# Designing a minibinder against NADH dehydrogenase [ubiquinone] 1 alpha subcomplex assembly factor 3

Target sequence, from seed plants: MAVRGRAVETLPKLMRSPRKDSASSTVTRTPALPSLRRAFSLYDQINLIDNVPDDQLRFQRYTETGFTVNGVNYEGSLLCVGNLVTSWGPRKFSEITPQSLSIFQIIRPIPEILILGCGRYIEPVDPELRRFIRSTGMKLEALDSRNAASTYNILNEEGRIVAAALLPYGVSS

Starting binder: QNNSEKEERKIIKIIIAIIMFIFQIFQQNKDIDPAKFNEIIEELRQIADEAEDGEEDVEEVIEKVIKILEELQ

Here is the predicted structure of the unmutated complex.
């Protein structure tokens, strides 16, 4: 009946824009850090996290600009950890840096493997980035993004602790 | 002990969700002081370690995270 496979951060985006009446002013309330004293919004989001879905993530479809995961459409790059998905900052391969993956310095349990979706084609991962990923304890599998999404599904469905960091497949260097 | 394992999985997933949420905020806000970011990472790592040991329940984890987020201002 109702799909409960909502990602922690992306589902609030989907739920908060159910309307098509976007002719209103474009003053969007970004979750700016200076307004954390308006912590009611953060407390609400944390309370929603108490009901984090048990669903296993599966990439169902992909487009040149995004992905469909558990029935939800996402635009842009995605980061998947612990069967949760969120937006990821890099928009092209050259923007993938150790800083863009710094979440893996703190995540527990540490994933066995990071699936890196390089975009339309596989890209060579420079030694510095490869060393950073190795220092976290993860193995690295770099693939074009369609094969990356499929490989994530296979490993995740086998019960492995796997993470993914994916550019949309329309991205090319 | 089965209850303990079930609660640990729930706590771990909640911590991951919170860390991903904080990471998203940092990705969108380039004005954040790197020293403050590192401090937050260290505190979250400590909370994650305690949760893996099964030492804390969900409410205690959430309270600690809220305290950290309030310090971000």
């Amino acid at each position: 009946m109702a799909v409960r496979g909502r990602a922690v951060e992306t589902l609030p985006k989907l739920m908060r824009s159910p309307r098509k009446d976007s002719a209103s002013s474009t003053v969007t309330r970004t979750p700016a850090l200076p307004s954390l004293r308006r912590a009611f919004s953060l407390y609400d989001q944390i309370n929603l996290i108490d009901n984090v879905p048990d669903d296993q993530l599966r990439f169902q479809r992909y487009t040149e600009t995004g992905f469909t995961v558990n029935g939800v459409n996402y635009e842009g790059s995605l980061l998947c950890v612990g069967n949760l998905v969120t937006s990821w900052g890099p928009r092209k391969f050259s923007e993938i840096t150790p800083q863009s993956l710094s979440i893996f310095q703190i995540i527990r349990p540490i994933p066995e493997i990071l699936i890196l979706g390089c975009g339309r084609y596989i890209e060579p991962v420079d030694p510095e980035l490869r060393r950073f990923i190795r220092s976290t304890g993860m193995k690295l599998e770099a693939l074009d993004s369609r094969n990356a999404a499929s490989t994530y599904n296979i490993l995740n469905e086998e019960g492995r602790i796997v993470a993914a960091a994916l550019l949309p497949y329309g991205v090319s260097s | 002990q089965n209850n303990s394992e079930k609660e640990e999985r729930k706590i771990i997933k909640i911590i991951i969700a919170i860390i991903m949420f904080i990471f998203q905020i940092f990705q969108q806000n380039k004005d954040i002081d790197p020293a403050k970011f590192n401090e937050i990472i260290e505190e979250l790592r400590q909370i994650a370690d305690e949760a893996e040991d099964g030492e804390e329940d969900v409410e205690e984890v959430i309270e600690k995270v809220i305290k950290i987020l309030e310090e971000l201002q």

All structures and binding effects were computed, not measured.

## Phenylalanine 23 to glutamate, phenylalanine 26 to tryptophan, isoleucine 66 to alanine

Phe23, in the binder's first helix, packed against target Leu79 and Ile103; binder Phe26 and Ile66 had no lasting contacts. Relative to the starting design, these mutations greatly weakened the predicted association. No reliable pose emerged. Burying a charge among hydrophobic residues probably hurt, though no mutation was isolated.

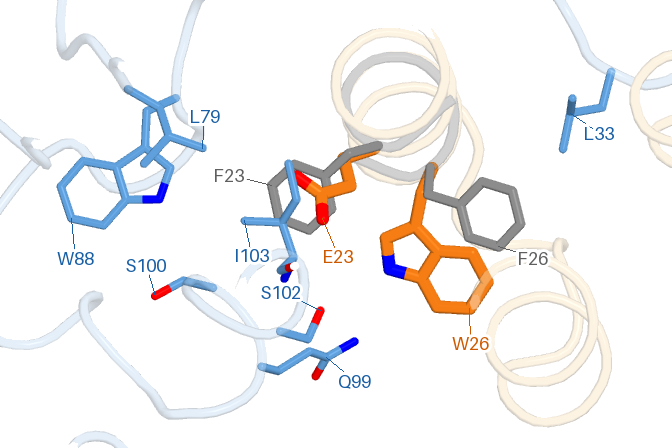
Phenylalanine 23 to glutamate and phenylalanine 26 to tryptophan, overlaid on the earlier pose near target Leu79 and Ile103 (old side chains gray, new orange, target blue). These views use one predicted model apiece and draw its polar contacts as dashes; the text follows the consensus of the predictions, so the two can differ.

## Phenylalanine 23 to tyrosine

Only the binder's ring against target Leu79 and Ile103 changed. The predicted effect was strongly affinity-reducing. The binder could not be placed confidently, suggesting that this nonpolar site tolerated even an added hydroxyl poorly.

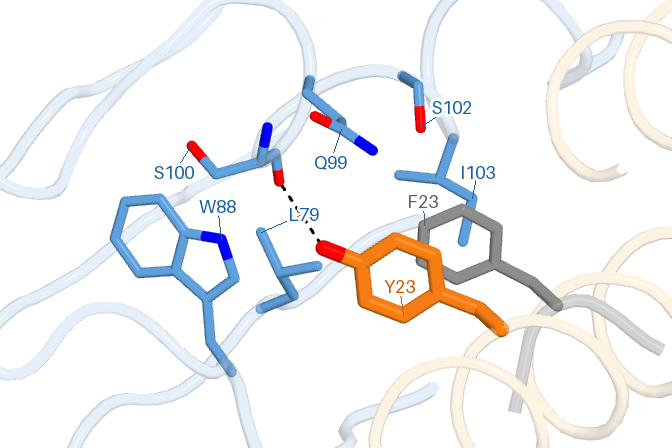
Phenylalanine 23 to tyrosine, near target Leu79 and Ile103.

## Isoleucine 14 to valine, alanine 17 to valine, glutamate 52 to leucine

Binder Ile14 rested on target Ile49 and Val52, Ala17 grazed Leu84, and Glu52 grazed Arg108 and Pro109. The variant was predicted to grip about as firmly as the current lead, still the starting design. In a shifted pose, Val14 met target Ile46, Val17 met Ile49 and Leu52 met Arg108, apparently trading contacts evenly.

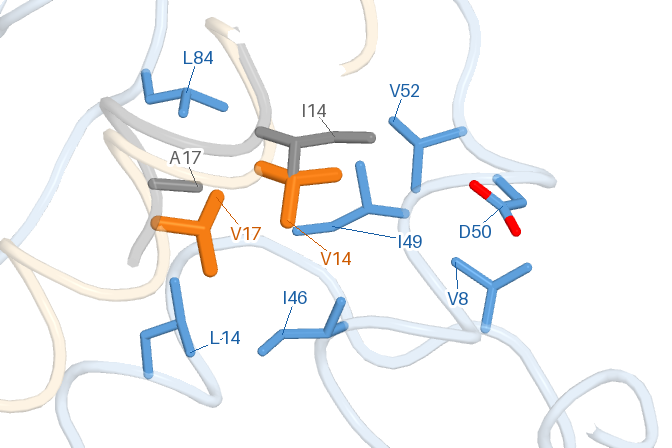
Alanine 17 to valine and isoleucine 14 to valine, near target Ile46 and Ile49.

## Leucine 69 to asparagine

Leu69, in the binder's third helix, brushed target Leu36. The mutation left predicted binding roughly where it was. The pose shifted and asparagine only brushed target Leu42, consistent with a peripheral position.

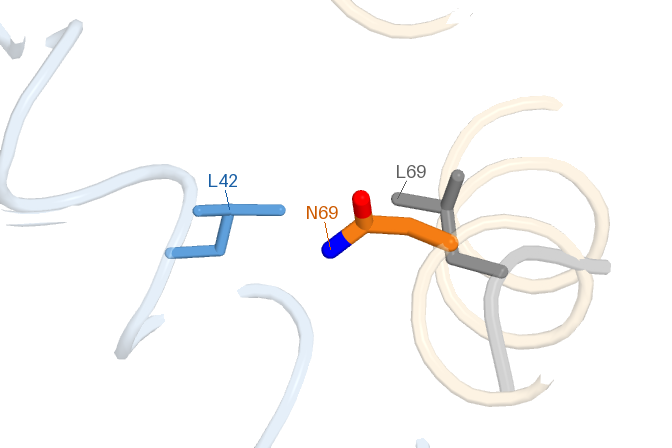
Leucine 69 to asparagine near target Leu42, with the old binder overlaid on the new pose.

## Lysine 13 to arginine, alanine 17 to aspartate, phenylalanine 23 to leucine

Binder Lys13 lay against target Val52, Asn83 and Leu84 and hydrogen-bonded to the Pro53 backbone. Ala17 grazed target Leu84, and Phe23 contacted Leu79 and Ile103. This variant was a much looser predicted binder than the current lead. It had no dependable pose. Arginine's bulk, aspartate's charge beside a leucine, or the lost ring could each have been responsible.

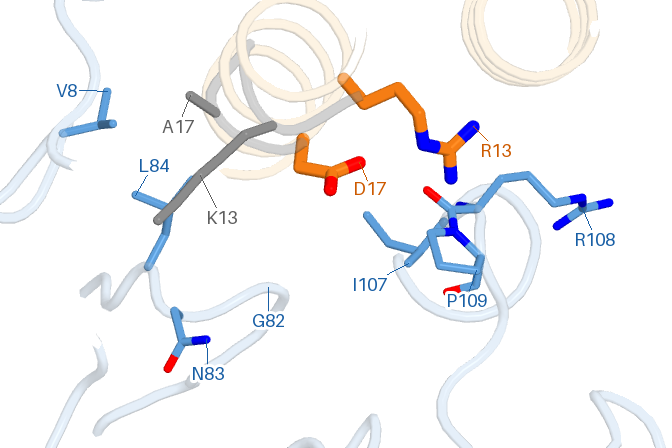
Lysine 13 to arginine and alanine 17 to aspartate, overlaid on the earlier pose near target Asn83 and Leu84.

## Glutamate 70 to glutamine

Glu70, in the binder's third helix, made glancing contact with target Arg37. Removing its charge did not appreciably alter the predicted association. The pose shifted and glutamine found no stable partner, so the charge probably mattered little.

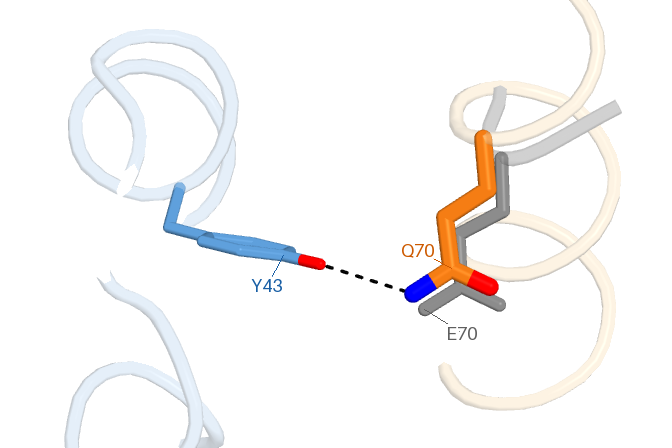
Glutamate 70 to glutamine near target Tyr43, with the old binder overlaid on the new pose.

## Phenylalanine 37 to tryptophan

Phe37, in the binder's second helix, just reached target Ser102. The mutation was predicted to be strongly affinity-enhancing and gave the new lead. Tryptophan packed against Ser102 and hydrogen-bonded to it, probably because indole offers both greater reach and an NH donor. As the pose shifted, binder Met20 gained target Val81 and Ile41 gained Gln105.

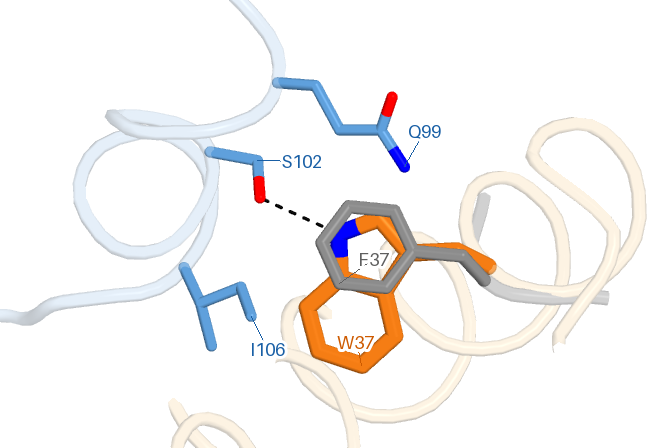
Phenylalanine 37 to tryptophan near target Ser102, with the old binder overlaid on the new pose.

## Phenylalanine 21 to lysine, glutamine 28 to lysine, isoleucine 66 to glycine

Binder Phe21 and Gln28 had no persistent partners, while Ile66 lay against target Arg37 and Phe40. The variant was predicted to grip more firmly than the current lead, and all three mutations were kept. Lys21 formed a salt bridge with target Asp44 and packed against Leu48; Lys28 only skimmed Ser87, and Gly66 Phe40. In the shifted pose, binder Glu52 paired with target Arg108 and Glu59 hydrogen-bonded to Ser35. These polar pairings may have helped, but no single mutation could be credited.

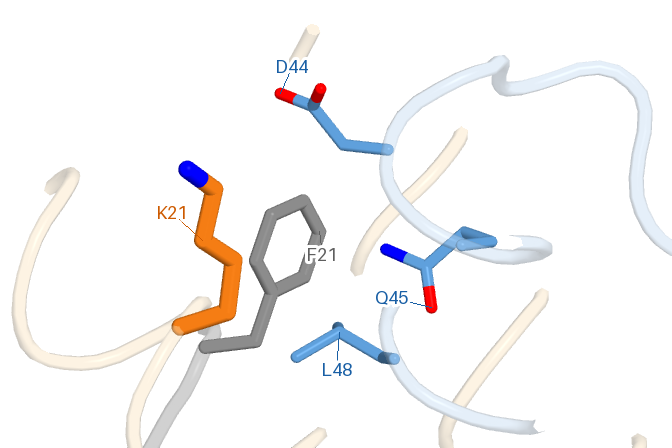
Phenylalanine 21 to lysine near target Asp44 and Leu48, with the old binder overlaid on the new pose.

## Glutamate 60 to aspartate, glutamate 70 to tyrosine

Binder Glu60 had no steady partner, and Glu70 now skimmed target Ala39, Ser41 and Leu42. The mutations left predicted binding essentially unchanged. Asp60 stayed free. Tyr70 settled on target Phe40, but binder Ile62 lost that residue and Leu36, perhaps cancelling any gain.

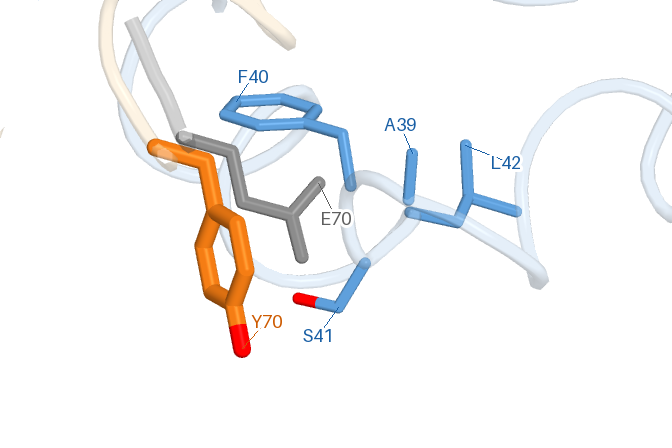
Glutamate 70 to tyrosine, near target Phe40.

## Valine 58 to threonine

Val58, in the binder's third helix, rested on target Pro31. The variant was a looser predicted binder than the current lead. The pose shifted, bringing threonine against target Leu14 and Met15, where its hydroxyl may have been a poor match despite new packing elsewhere.

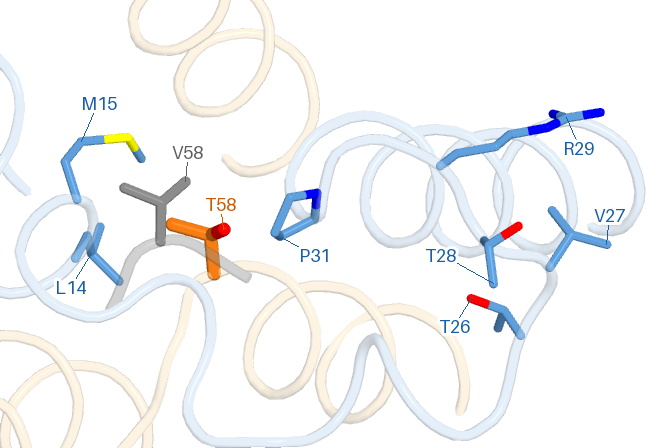
Valine 58 to threonine, near target Leu14, Met15 and Pro31.

## Glutamate 59 to proline, glutamate 63 to aspartate, leucine 69 to proline

Binder Glu59 touched target Pro31 and hydrogen-bonded to Ser35, Glu63 contacted Ala39, and Leu69 contacted Gln45. Relative to the current lead, the mutations sharply weakened the predicted association. No trustworthy pose remained. Proline lacks the backbone NH that helices rely on, so the third helix may have been disrupted.

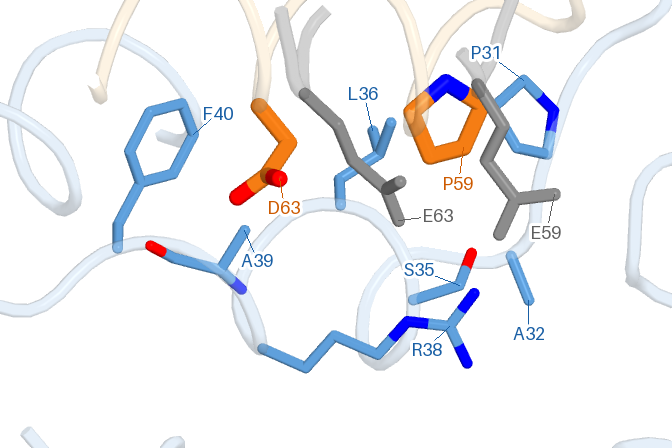
Glutamate 59 to proline and glutamate 63 to aspartate, overlaid on the earlier pose near target Ser35 and Ala39.

## Glutamine 24 to aspartate, alanine 48 to leucine

Binder Gln24 packed against and hydrogen-bonded to target Thr86, while Ala48, in the second helix, touched Arg108. The pair was predicted to be affinity-enhancing and was carried forward. Asp24 bonded to target Ser87 instead, Leu48 reached Ile106 as well as Arg108, and binder Met20 gained Val85 and Ile103. Fuller hydrophobic packing plausibly helped, although the mutations were not separated.

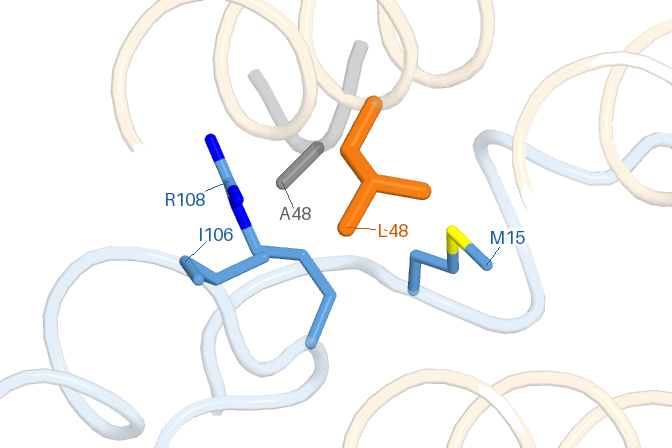
Alanine 48 to leucine, near target Ile106 and Arg108.

## Aspartate 49 to glutamate, aspartate 53 to valine, glutamate 70 to isoleucine

Binder Asp49 formed a salt bridge with target Arg108, Asp53 had no lasting partner, and Glu70 brushed Leu42. The variant was predicted to grip far less firmly than the current lead. It adopted a different pose, with Val53 on target Leu14 and both Glu49 and Ile70 disengaged. Losing the salt bridge may have contributed.

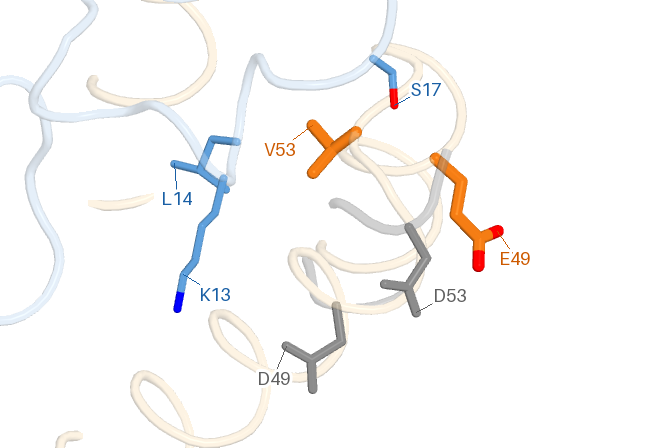
Aspartate 53 to valine and aspartate 49 to glutamate, with target Leu14 and the old binder overlaid on the new pose.

## Alanine 17 to glutamate, isoleucine 18 to glutamate, glycine 66 to alanine

Binder Ala17 grazed target Leu48, Val52 and Leu84, Ile18 packed against Phe40 and Leu48, and Gly66 grazed Tyr43. The mutations shifted predicted binding very unfavorably. The binder docked differently, with none of the new residues in steady contact. The hydrophobic patch probably disfavored the glutamates.

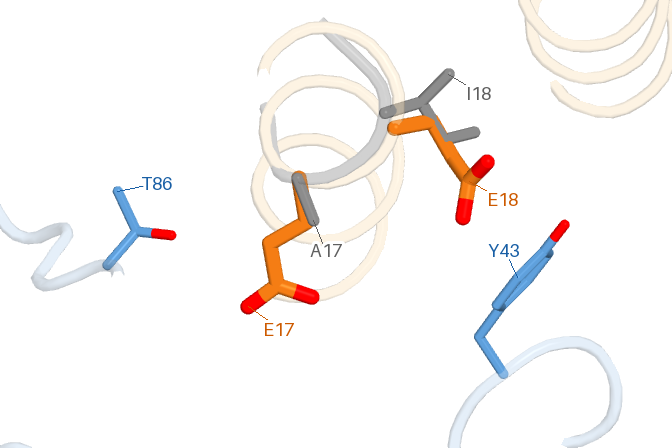
Isoleucine 18 to glutamate and alanine 17 to glutamate, with target Tyr43 and Thr86 and the old binder overlaid on the new pose.

## Isoleucine 18 to leucine

Ile18, in the binder's first helix, contacted target Phe40 and Leu48. The variant was predicted to bind about as tightly as the current lead. Leucine kept Leu48 but not Phe40, suggesting that hydrophobicity mattered more here than exact shape.

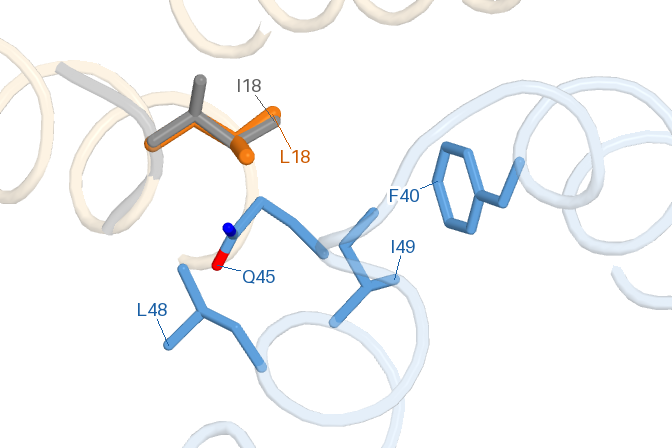
Isoleucine 18 to leucine, near target Phe40 and Leu48.

## Glutamine 73 to tyrosine

Gln73, the binder's last residue, had no stable target contact. Relative to the current lead, the mutation greatly weakened the predicted association. Tyrosine also found no partner, yet the pose shifted: binder Glu8 and Ile12 lost target Leu14, and Lys13 lost its bond to the Asp55 backbone. The contacts did not explain this distant effect.

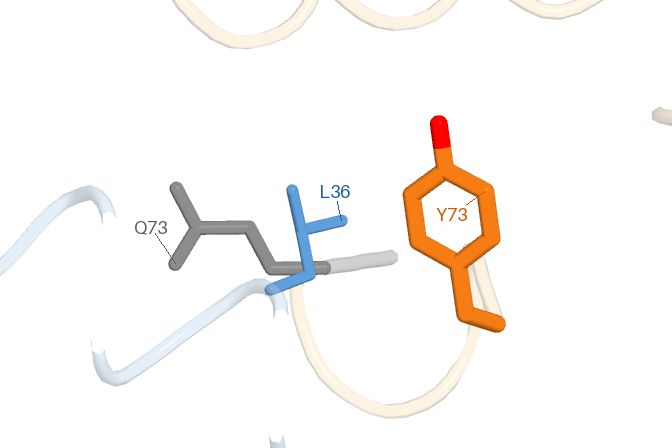
Glutamine 73 to tyrosine, with target Leu36 and the old binder overlaid on the new pose.

## The final design and what the predictions favored

The best design carried Lys21, Asp24, Lys28, Trp37, Leu48 and Gly66, and was predicted to bind far better than the start, with a confidently modelled interface.

Final binder: QNNSEKEERKIIKIIIAIIMKIFDIFQKNKDIDPAKWNEIIEELRQILDEAEDGEEDVEEVIEKVGKILEELQ

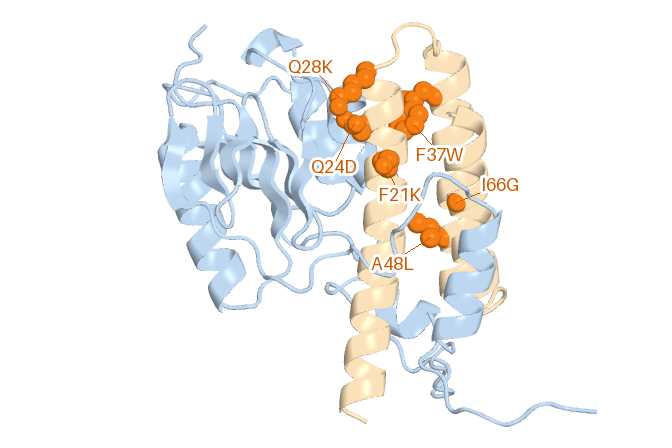
The final complex, with the target pale blue, the binder pale orange and mutated side chains as orange spheres.

The predictions favored a hydrophobic first-helix face: binder Ile14 and Ile18 against target Phe40 and its neighbors, and Ile16, Ile19, Met20 and Phe23 across the patch around Leu79, Val81, Leu84 and Ile103. On the second helix, they favored tryptophan at 37 to bond with target Ser102, with aliphatic residues at 41, 44 and 48 covering Ile106.

Polar contacts completed the modelled interface. Binder Lys13 and Gln27 bonded to target backbone, Asp24 to Ser87 and Glu59 to Ser35, while Asp49 and Glu52 paired with Arg108.

The predictions argued against replacing binder Phe23, a hydroxyl at 58 and tyrosine at 73. Less certainly, because they were tested only in combinations, they disfavored acids at 17 and 18, changing Asp49, and prolines in the third helix.